# A nanobody on the helical face of a DUF5655 protein

The starting design is a nanobody that lays its CDR2 and CDR3 loops across a mostly helical surface of a DUF5655 domain-containing protein from Eubacteriales.

Target: MDETQTLALLAFFDGRPEEAALARALLGGILLALPETQVQVQKTQITLKHRHVFAALSLPRRSRDRKDHKLTLTLGLAHRLDSPRVDIATEPYPGRWTHHLLVSTPEDLDGQLLAWLQEAYAFAQSKR

Starting nanobody: QVQLVESGGGLVQPGGSLRLSCAASGFTVGEYIMAWFRQAPGKEREGVSWLAPYVDLTTYVDSVKDRFTISRHNANNTVYLQMNMLKPEDTAIYYCAAQFTVFNPRSPEAYDYWGQGTQVTVSS

Computed backbone of the complex, before any changes:
Amino acid sequence: MDETQTLALLAFFDGRPEEAALARALLGGILLALPETQVQVQKTQITLKHRHVFAALSLPRRSRDRKDHKLTLTLGLAHRLDSPRVDIATEPYPGRWTHHLLVSTPEDLDGQLLAWLQEAYAFAQSKR
Amino acid sequence: QVQLVESGGGLVQPGGSLRLSCAASGFTVGEYIMAWFRQAPGKEREGVSWLAPYVDLTTYVDSVKDRFTISRHNANNTVYLQMNMLKPEDTAIYYCAAQFTVFNPRSPEAYDYWGQGTQVTVSS
Repeated sequence: MDETQTLALLAFFDGRPEEAALARALLGGILLALPETQVQVQKTQITLKHRHVFAALSLPRRSRDRKDHKLTLTLGLAHRLDSPRVDIATEPYPGRWTHHLLVSTPEDLDGQLLAWLQEAYAFAQSKR
Repeated sequence: QVQLVESGGGLVQPGGSLRLSCAASGFTVGEYIMAWFRQAPGKEREGVSWLAPYVDLTTYVDSVKDRFTISRHNANNTVYLQMNMLKPEDTAIYYCAAQFTVFNPRSPEAYDYWGQGTQVTVSS
């Protein structure tokens, strides 16, 4: 057990117990589904890596979403997702799409989201 | 005080079924990663099945996939392992374990609480 990572997670969500519980649920589910994932808690995001970063958790940018105790899940894919669940999609480099999704409850980690995470996980490993 | 108590082990013929129970006290099973580990004679403890906190997301080691099912019953604060189509290589002491942190969910060293184990023996 890495006490340093646990303390970093608690510090990341200081004063935000609902967001901390949601992050634990998402991370727990993702790491069980994708066991070679490396997690790093940084100042403004929690990154998920499989050779390269494939996803990240962060606090939402909009005040309304923060007040609702949501989290932003960021996914990197080789293509744009066509789904109403995607809040923002950008293409910072040709063939590399960044998607931001708002997550409200642990049940949002459903089969569709897991499939997208699995695809992002595989895409990250294939990159150079 | 935290306690995990396994039950339901026993002797069974190949092809048979057993259901293990893990009754927890001192914490809420739904808020933890819950797992089953097993240890065969002369071998290291290995993970068998895992259940995510809050949701019914489950994973299994390949050797038991489609034969074993982990589940959680929140009202009784109990986790189960349904074991079907049992094979002699499934013979082991089965341990229930729980961790609050979600990092390294497959590593036994990450688990905070352990039961004393229940023996499962599969032999003709």

Numbering is sequential along each chain and follows no antibody scheme. All three CDRs meet target Arg24, while CDR2 and CDR3 flank target Leu32, farther along the same helix. CDR3 also reaches the target's N-terminus.

Nothing here is measured in the lab: both the structures and the effects of replacements are computed predictions. Each candidate is made from, and compared with, the best design so far, called the template.

## CDR2 and the neighboring rim

The first candidate is T59R+E109L. Binder Thr59 rests on target Leu32, and binder Glu109 shares a backbone-to-backbone hydrogen bond with target Met1. The pair scores below the template. Arg59 keeps the packing and adds a hydrogen bond to the backbone of target Ala33, but the new leucine only grazes Met1. The lost bond may outweigh the gained one.

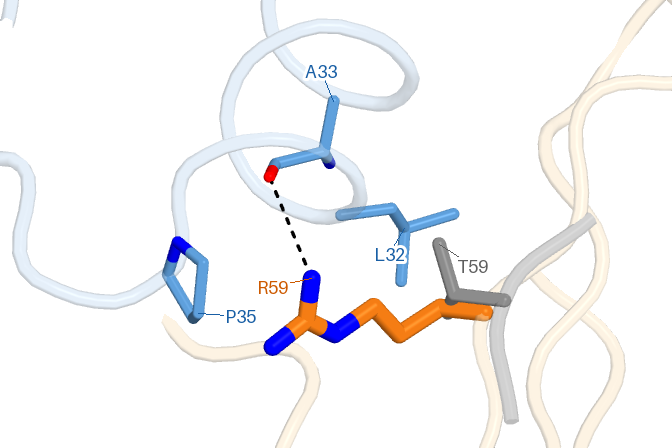
T59R beside target Leu32, Ala33 and Pro35, with the old side chain gray, the new one orange and target residues blue. Throughout, dashed lines are the polar contacts of just the one model drawn; some don't hold up in repeat predictions, and the text doesn't count them.

A52M+P53R+Y54N changes three consecutive CDR2 residues. Ala52 and Pro53 lightly brush the target helix, while Tyr54 hydrogen-bonds to target Arg24 and lies against target Ala25 and Pro106. This is predicted to destabilize the complex severely. No reliable pose emerges, so contacts cannot tell us which replacement is responsible.

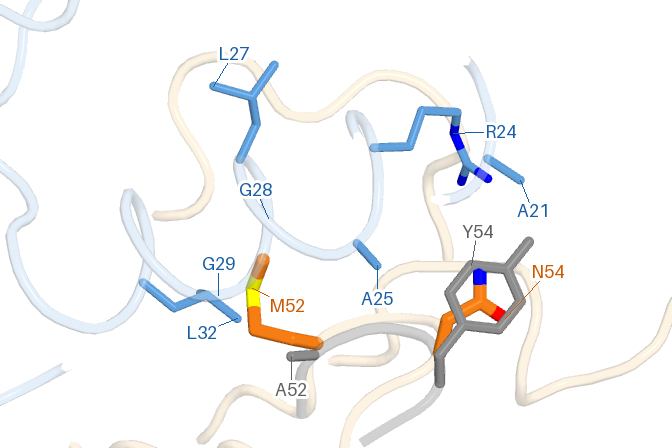
Y54N and A52M laid onto the template's pose, near target Arg24, Ala25, Gly28 and Gly29.

Next comes A52M alone, where the alanine just reaches target Gly29 and Leu32. It scores far below the template. Methionine presses against target Gly28, Gly29 and Leu32, and binder Leu57 loses target Leu114. The glycines probably let CDR2 approach so closely that a long side chain acts as a wedge.

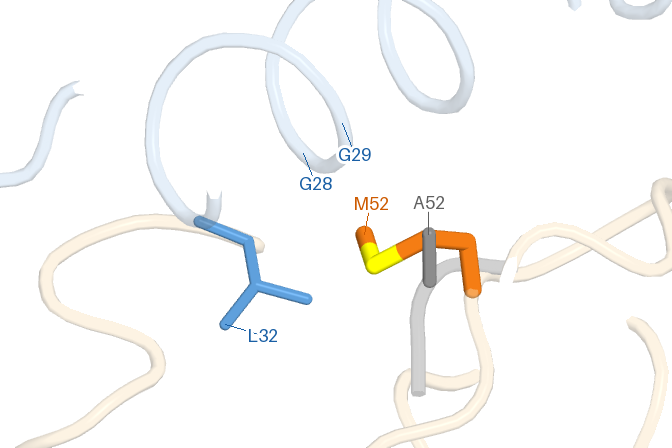
A52M with target Gly28, Gly29 and Leu32.

In V55D+P105S, binder Val55 starts against target Pro106 and Glu107, and binder Pro105 against target Leu31 and Leu32. The candidate is expected to reduce affinity sharply and cannot be placed with confidence. Aspartate may be repelled by Glu107, while serine gives up proline's rigidity and nonpolar surface.

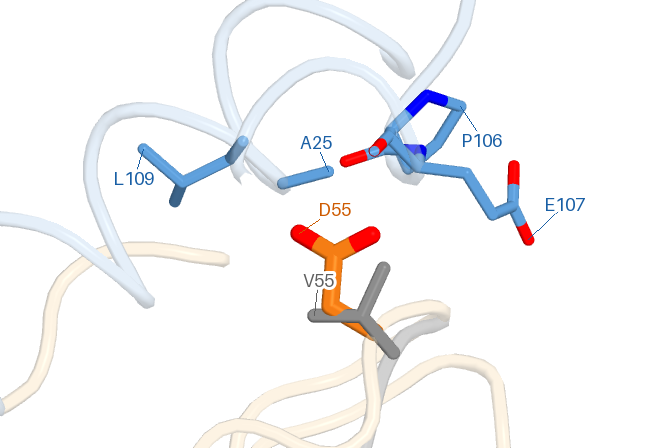
V55D superposed on the template's pose, beside target Pro106 and Glu107.

## CDR3 across the helices

T59L+T101M replaces two threonines, which touch target Leu32 and Thr6 respectively. The combination is predicted to destabilize the complex. Leu59 still meets Leu32, and Met101 spreads over target Thr6, Leu9 and Leu10, so the contacts do not explain the loss.

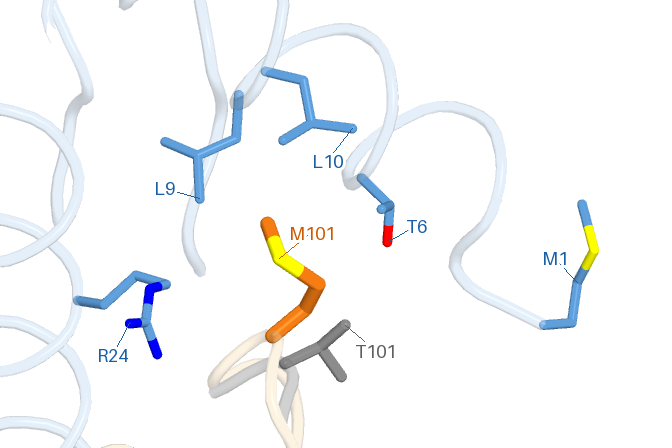
T101M with target Thr6, Leu9 and Leu10.

V102K+F103W+P105G alters the middle of CDR3. Val102 sits on target Arg24 and Gly28, Phe103 on target Gln5, Leu9 and Val39, and Pro105 on target Leu31 and Leu32. The result scores far below the template, with no dependable pose. Lysine beside an arginine, a bulkier ring and a looser backbone could each contribute.

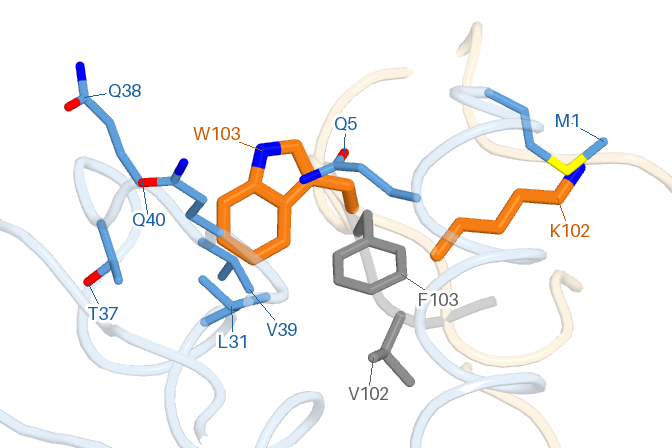
F103W and V102K laid onto the template's pose, with target Gln5, Leu31 and Val39.

L57P+F100A+D112E spans both loops. Leu57 contacts target Gly29 and Leu114, Phe100 holds target Arg24 through packing and a backbone hydrogen bond, and Asp112 skims target Met1. Together the replacements are expected to reduce affinity greatly. The binding geometry becomes uncertain, plausibly because two large hydrophobic side chains are gone and proline constrains CDR2.

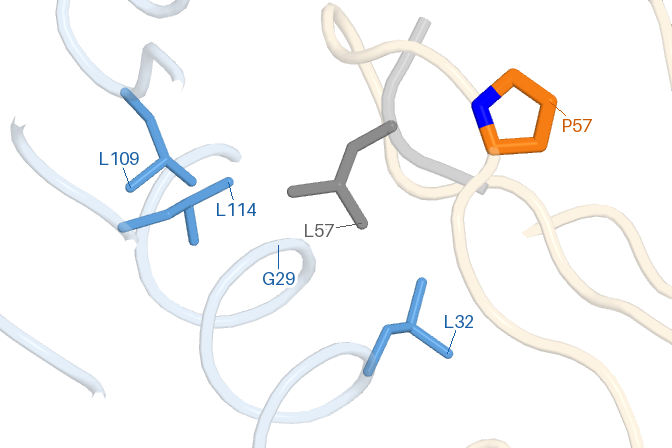
L57P in the template's pose, near target Gly29, Leu32 and Leu114.

With F100E+P105M, the positions involved are again those on target Arg24 and on target Leu31 and Leu32. Strong destabilization is predicted, and no convincing pose remains. One might picture a salt bridge from glutamate to Arg24, but any such benefit seems outweighed by losing the aromatic ring, the proline or both.

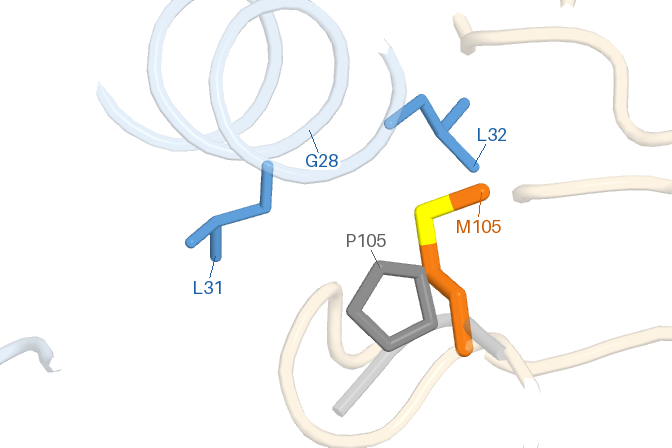
P105M superposed on the template's pose, by target Gly28, Leu31 and Leu32.

## Where CDR2 meets target Leu114 and Arg24

L57R puts a charge in place of the leucine lying on target Gly29 and Leu114. This single replacement scores far below the template and leaves the nanobody without a reliable placement. The patch is nonpolar and probably cannot compensate for stripping water from an arginine.

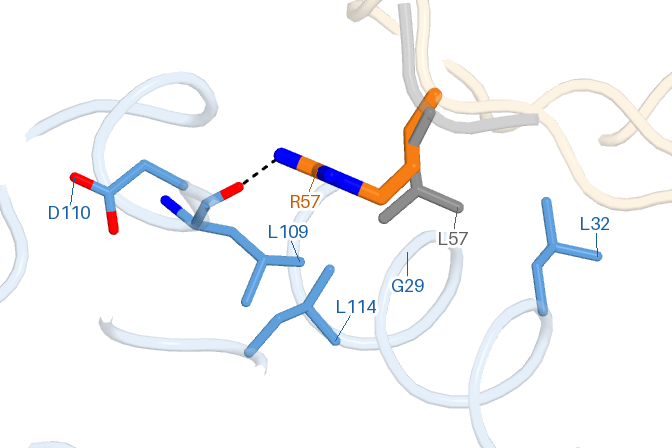
L57R with target Gly29, Leu109 and Leu114.

Y54P removes the tyrosine that bonds to target Arg24 and covers target Ala25 and Pro106. It is predicted to destabilize the complex greatly. There are no trustworthy new contacts to inspect, but proline offers neither the aromatic ring nor the hydroxyl, and after binder Pro53 it may distort the loop.

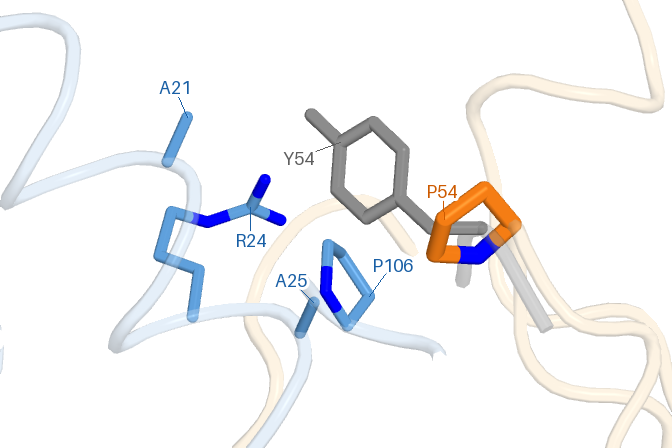
Y54P with target Arg24, Ala25 and Pro106.

Y54W+F100V+F103S exchanges three aromatic residues: two at target Arg24, and Phe103 at target Gln5, Leu9 and Val39. A large reduction in affinity is expected, and the pose is unresolved. Stripping two rings from CDR3 is a likely cause, so tryptophan at position 54 cannot be judged separately.

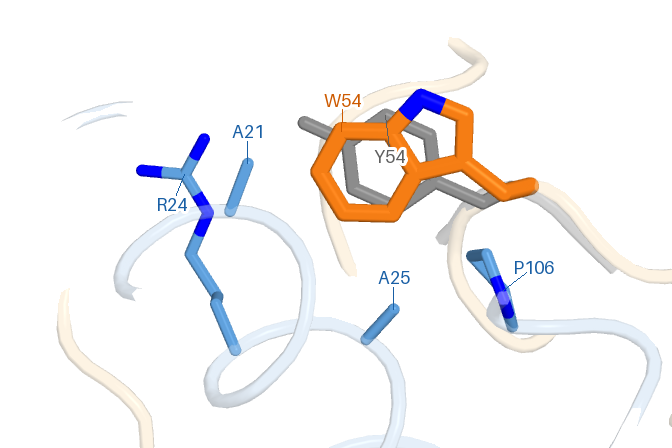
Y54W near target Arg24, Ala25 and Pro106.

Y54F+V102I takes the hydroxyl from the tyrosine bonded to target Arg24 and lengthens the valine on target Arg24 and Gly28. The candidate scores below the template. Phe54 keeps the ring's packing but loses the hydrogen bond, while Ile102 adds target Leu27 and binder Phe103 adds target Thr6. The bond may be worth more than the extra packing.

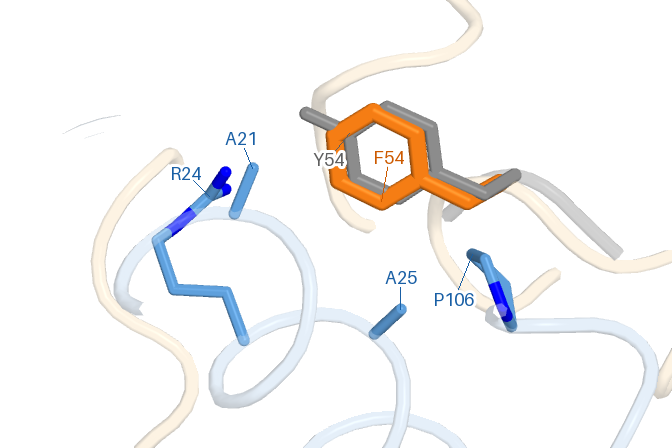
Y54F alongside target Ala21, Arg24, Ala25 and Pro106.

## Along the helix from target Arg24 to Leu32

F100W enlarges the ring of the residue that lies against target Arg24 and holds it by a backbone hydrogen bond. This is predicted to stabilize the complex, and the candidate becomes the template. The contacts are unchanged, so they offer no direct explanation; the broader indole may cover the arginine better.

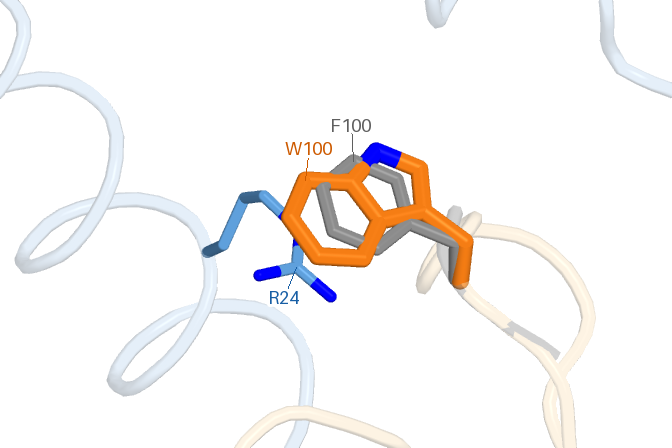
F100W beside target Arg24.

T101D+N104K+R106Y involves three polar CDR3 residues. Thr101 touches target Thr6, Asn104 hydrogen-bonds to target Asp2, and Arg106 bonds to the backbone of target Leu32 while resting on target Pro35. The trio scores above the template and is carried forward.

Asp101 now hydrogen-bonds to Thr6, whereas Lys104 only brushes target Met1 and Asp2. Tyr106 preserves both of the arginine's contacts and also packs against Leu32. Elsewhere, binder Pro53 settles on target Gly28 and binder Leu57 on target Leu32. A snugger fit along the helix seems likely, though no single replacement can take the credit.

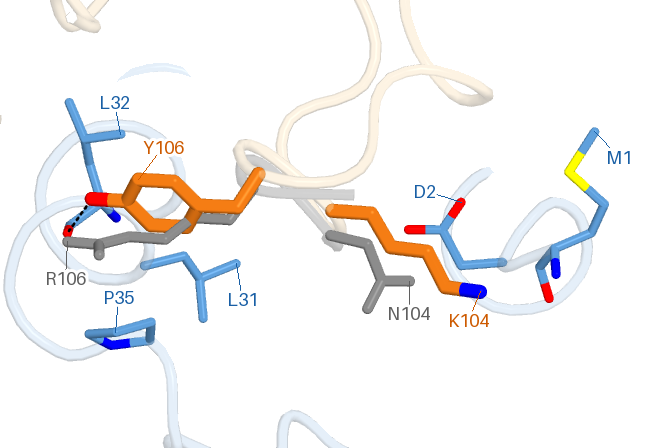
R106Y and N104K with target Met1, Asp2, Leu32 and Pro35.

L57I+P108R acts on Leu57, by now touching target Gly29, Leu32, Ala33 and Leu114, and on Pro108, which has no consistent target contact. Expected to enhance affinity, the pair enters the template. Ile57 keeps Gly29 and Leu114 and trades the other two for target Leu109, while binder Pro105 loses target Leu31. Arg108 finds no lasting partner. Isoleucine's branching may suit the patch better, but an indirect effect of the arginine cannot be excluded.

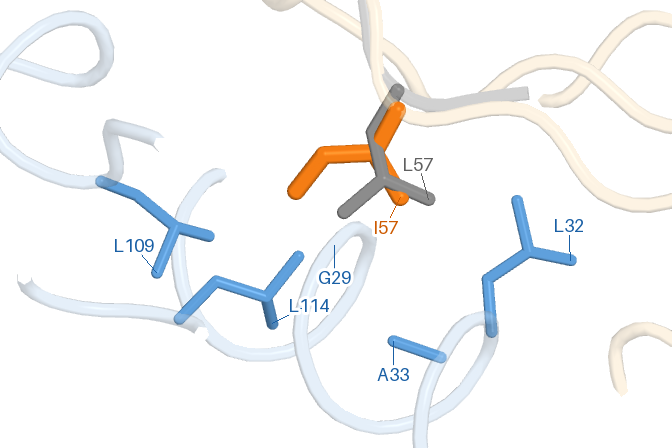
L57I among target Gly29, Leu32, Leu109 and Leu114.

## CDR1 and the loops around target Arg24

In E31I+Y32R+Y106D, binder Glu31 has a backbone hydrogen bond with target Arg24, binder Tyr32 scarcely reaches that arginine, and binder Tyr106 covers target Leu32 and Pro35. The candidate scores far below the template and has no credible pose. Extra positive charge near Arg24 and loss of the ring at position 106 are both plausible causes.

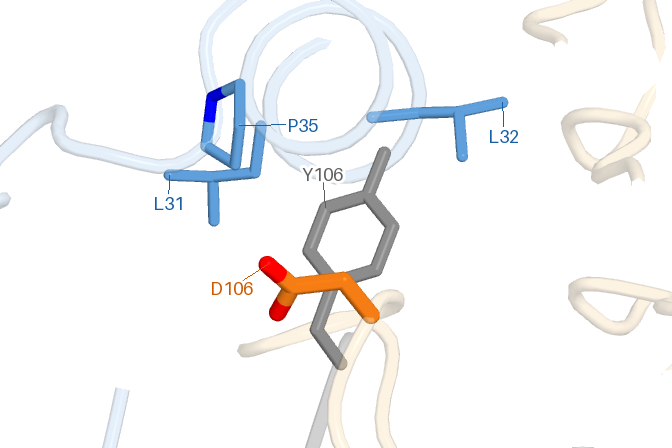
Y106D with target Leu31, Leu32 and Pro35.

V102Y replaces the valine now nestled against target Arg24, Leu27 and Gly28. It is predicted to destabilize the complex markedly. Tyrosine touches the same residues, but binder Asp101 loses target Met1, and binder Phe103 loses target Thr6 and Leu27. The ring probably takes too much room and displaces its neighbors.

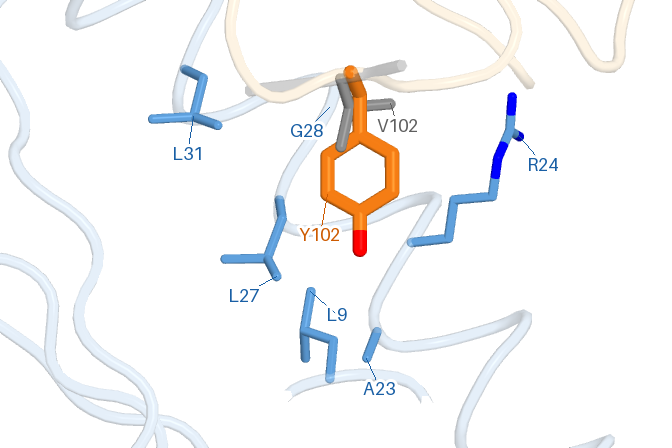
V102Y against target Arg24, Leu27 and Gly28.

E31D+V55L+W100Q changes two partners of target Arg24, along with the valine on target Pro106. This is expected to reduce affinity substantially. Asp31 loses the backbone hydrogen bond, and Gln100 keeps its own but no longer packs against the arginine. Leu55 gains target Leu109 and binder Pro105 regains target Leu31, while binder Phe103 loses target Leu27. The looser enclosure of Arg24 probably outweighs the gains.

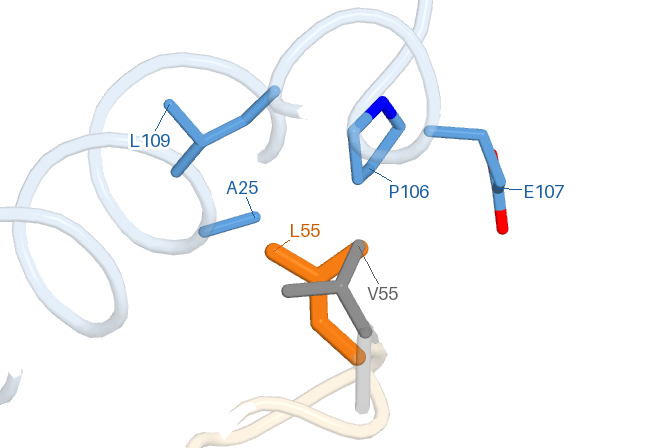
V55L near target Pro106 and Leu109.

## The interface as a whole

The best design carries L57I+F100W+T101D+N104K+R106Y+P108R. It scores far above the starting nanobody, and its interface is predicted with confidence.

Final nanobody: QVQLVESGGGLVQPGGSLRLSCAASGFTVGEYIMAWFRQAPGKEREGVSWLAPYVDITTYVDSVKDRFTISRHNANNTVYLQMNMLKPEDTAIYYCAAQWDVFKPYSREAYDYWGQGTQVTVSS

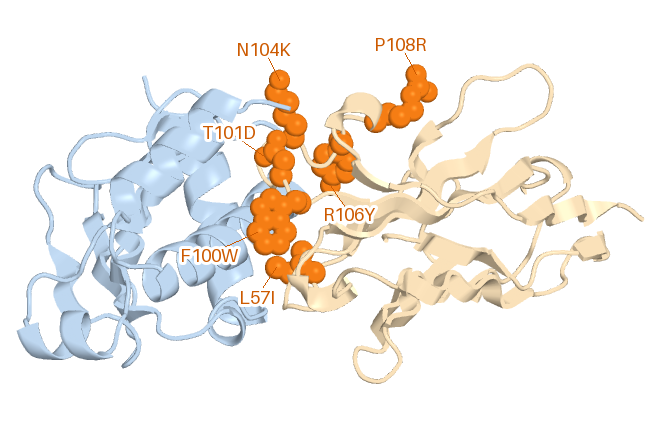
The final complex, with the target pale blue, the binder pale orange and side chains that differ from the start as orange spheres.

The predictions favor a binder that surrounds target Arg24, with tryptophan at position 100, a hydrogen-bonding tyrosine at 54 and a backbone hydrogen bond involving binder Glu31. Opposite target Gly28 and Gly29 they favor compact side chains, alanine at 52 and valine at 102, with a branched hydrophobic residue at 57 reaching target Leu114.

Around target Leu32, the preferred design uses binder Trp50, Thr59, Pro105 and Tyr106. Toward the target's N-terminus it places the aromatic Phe103 between the polar Asp101 and Lys104. These preferences are less certain, since none of those positions is varied alone.

The predictions argue most directly against bulk at binder positions 52 and 102, arginine at 57 and proline at 54. Every combination that removes the ring at 100 or the proline at 105 also fares much worse. On this surface, added contacts seem to matter less than keeping both loops seated close against the helix.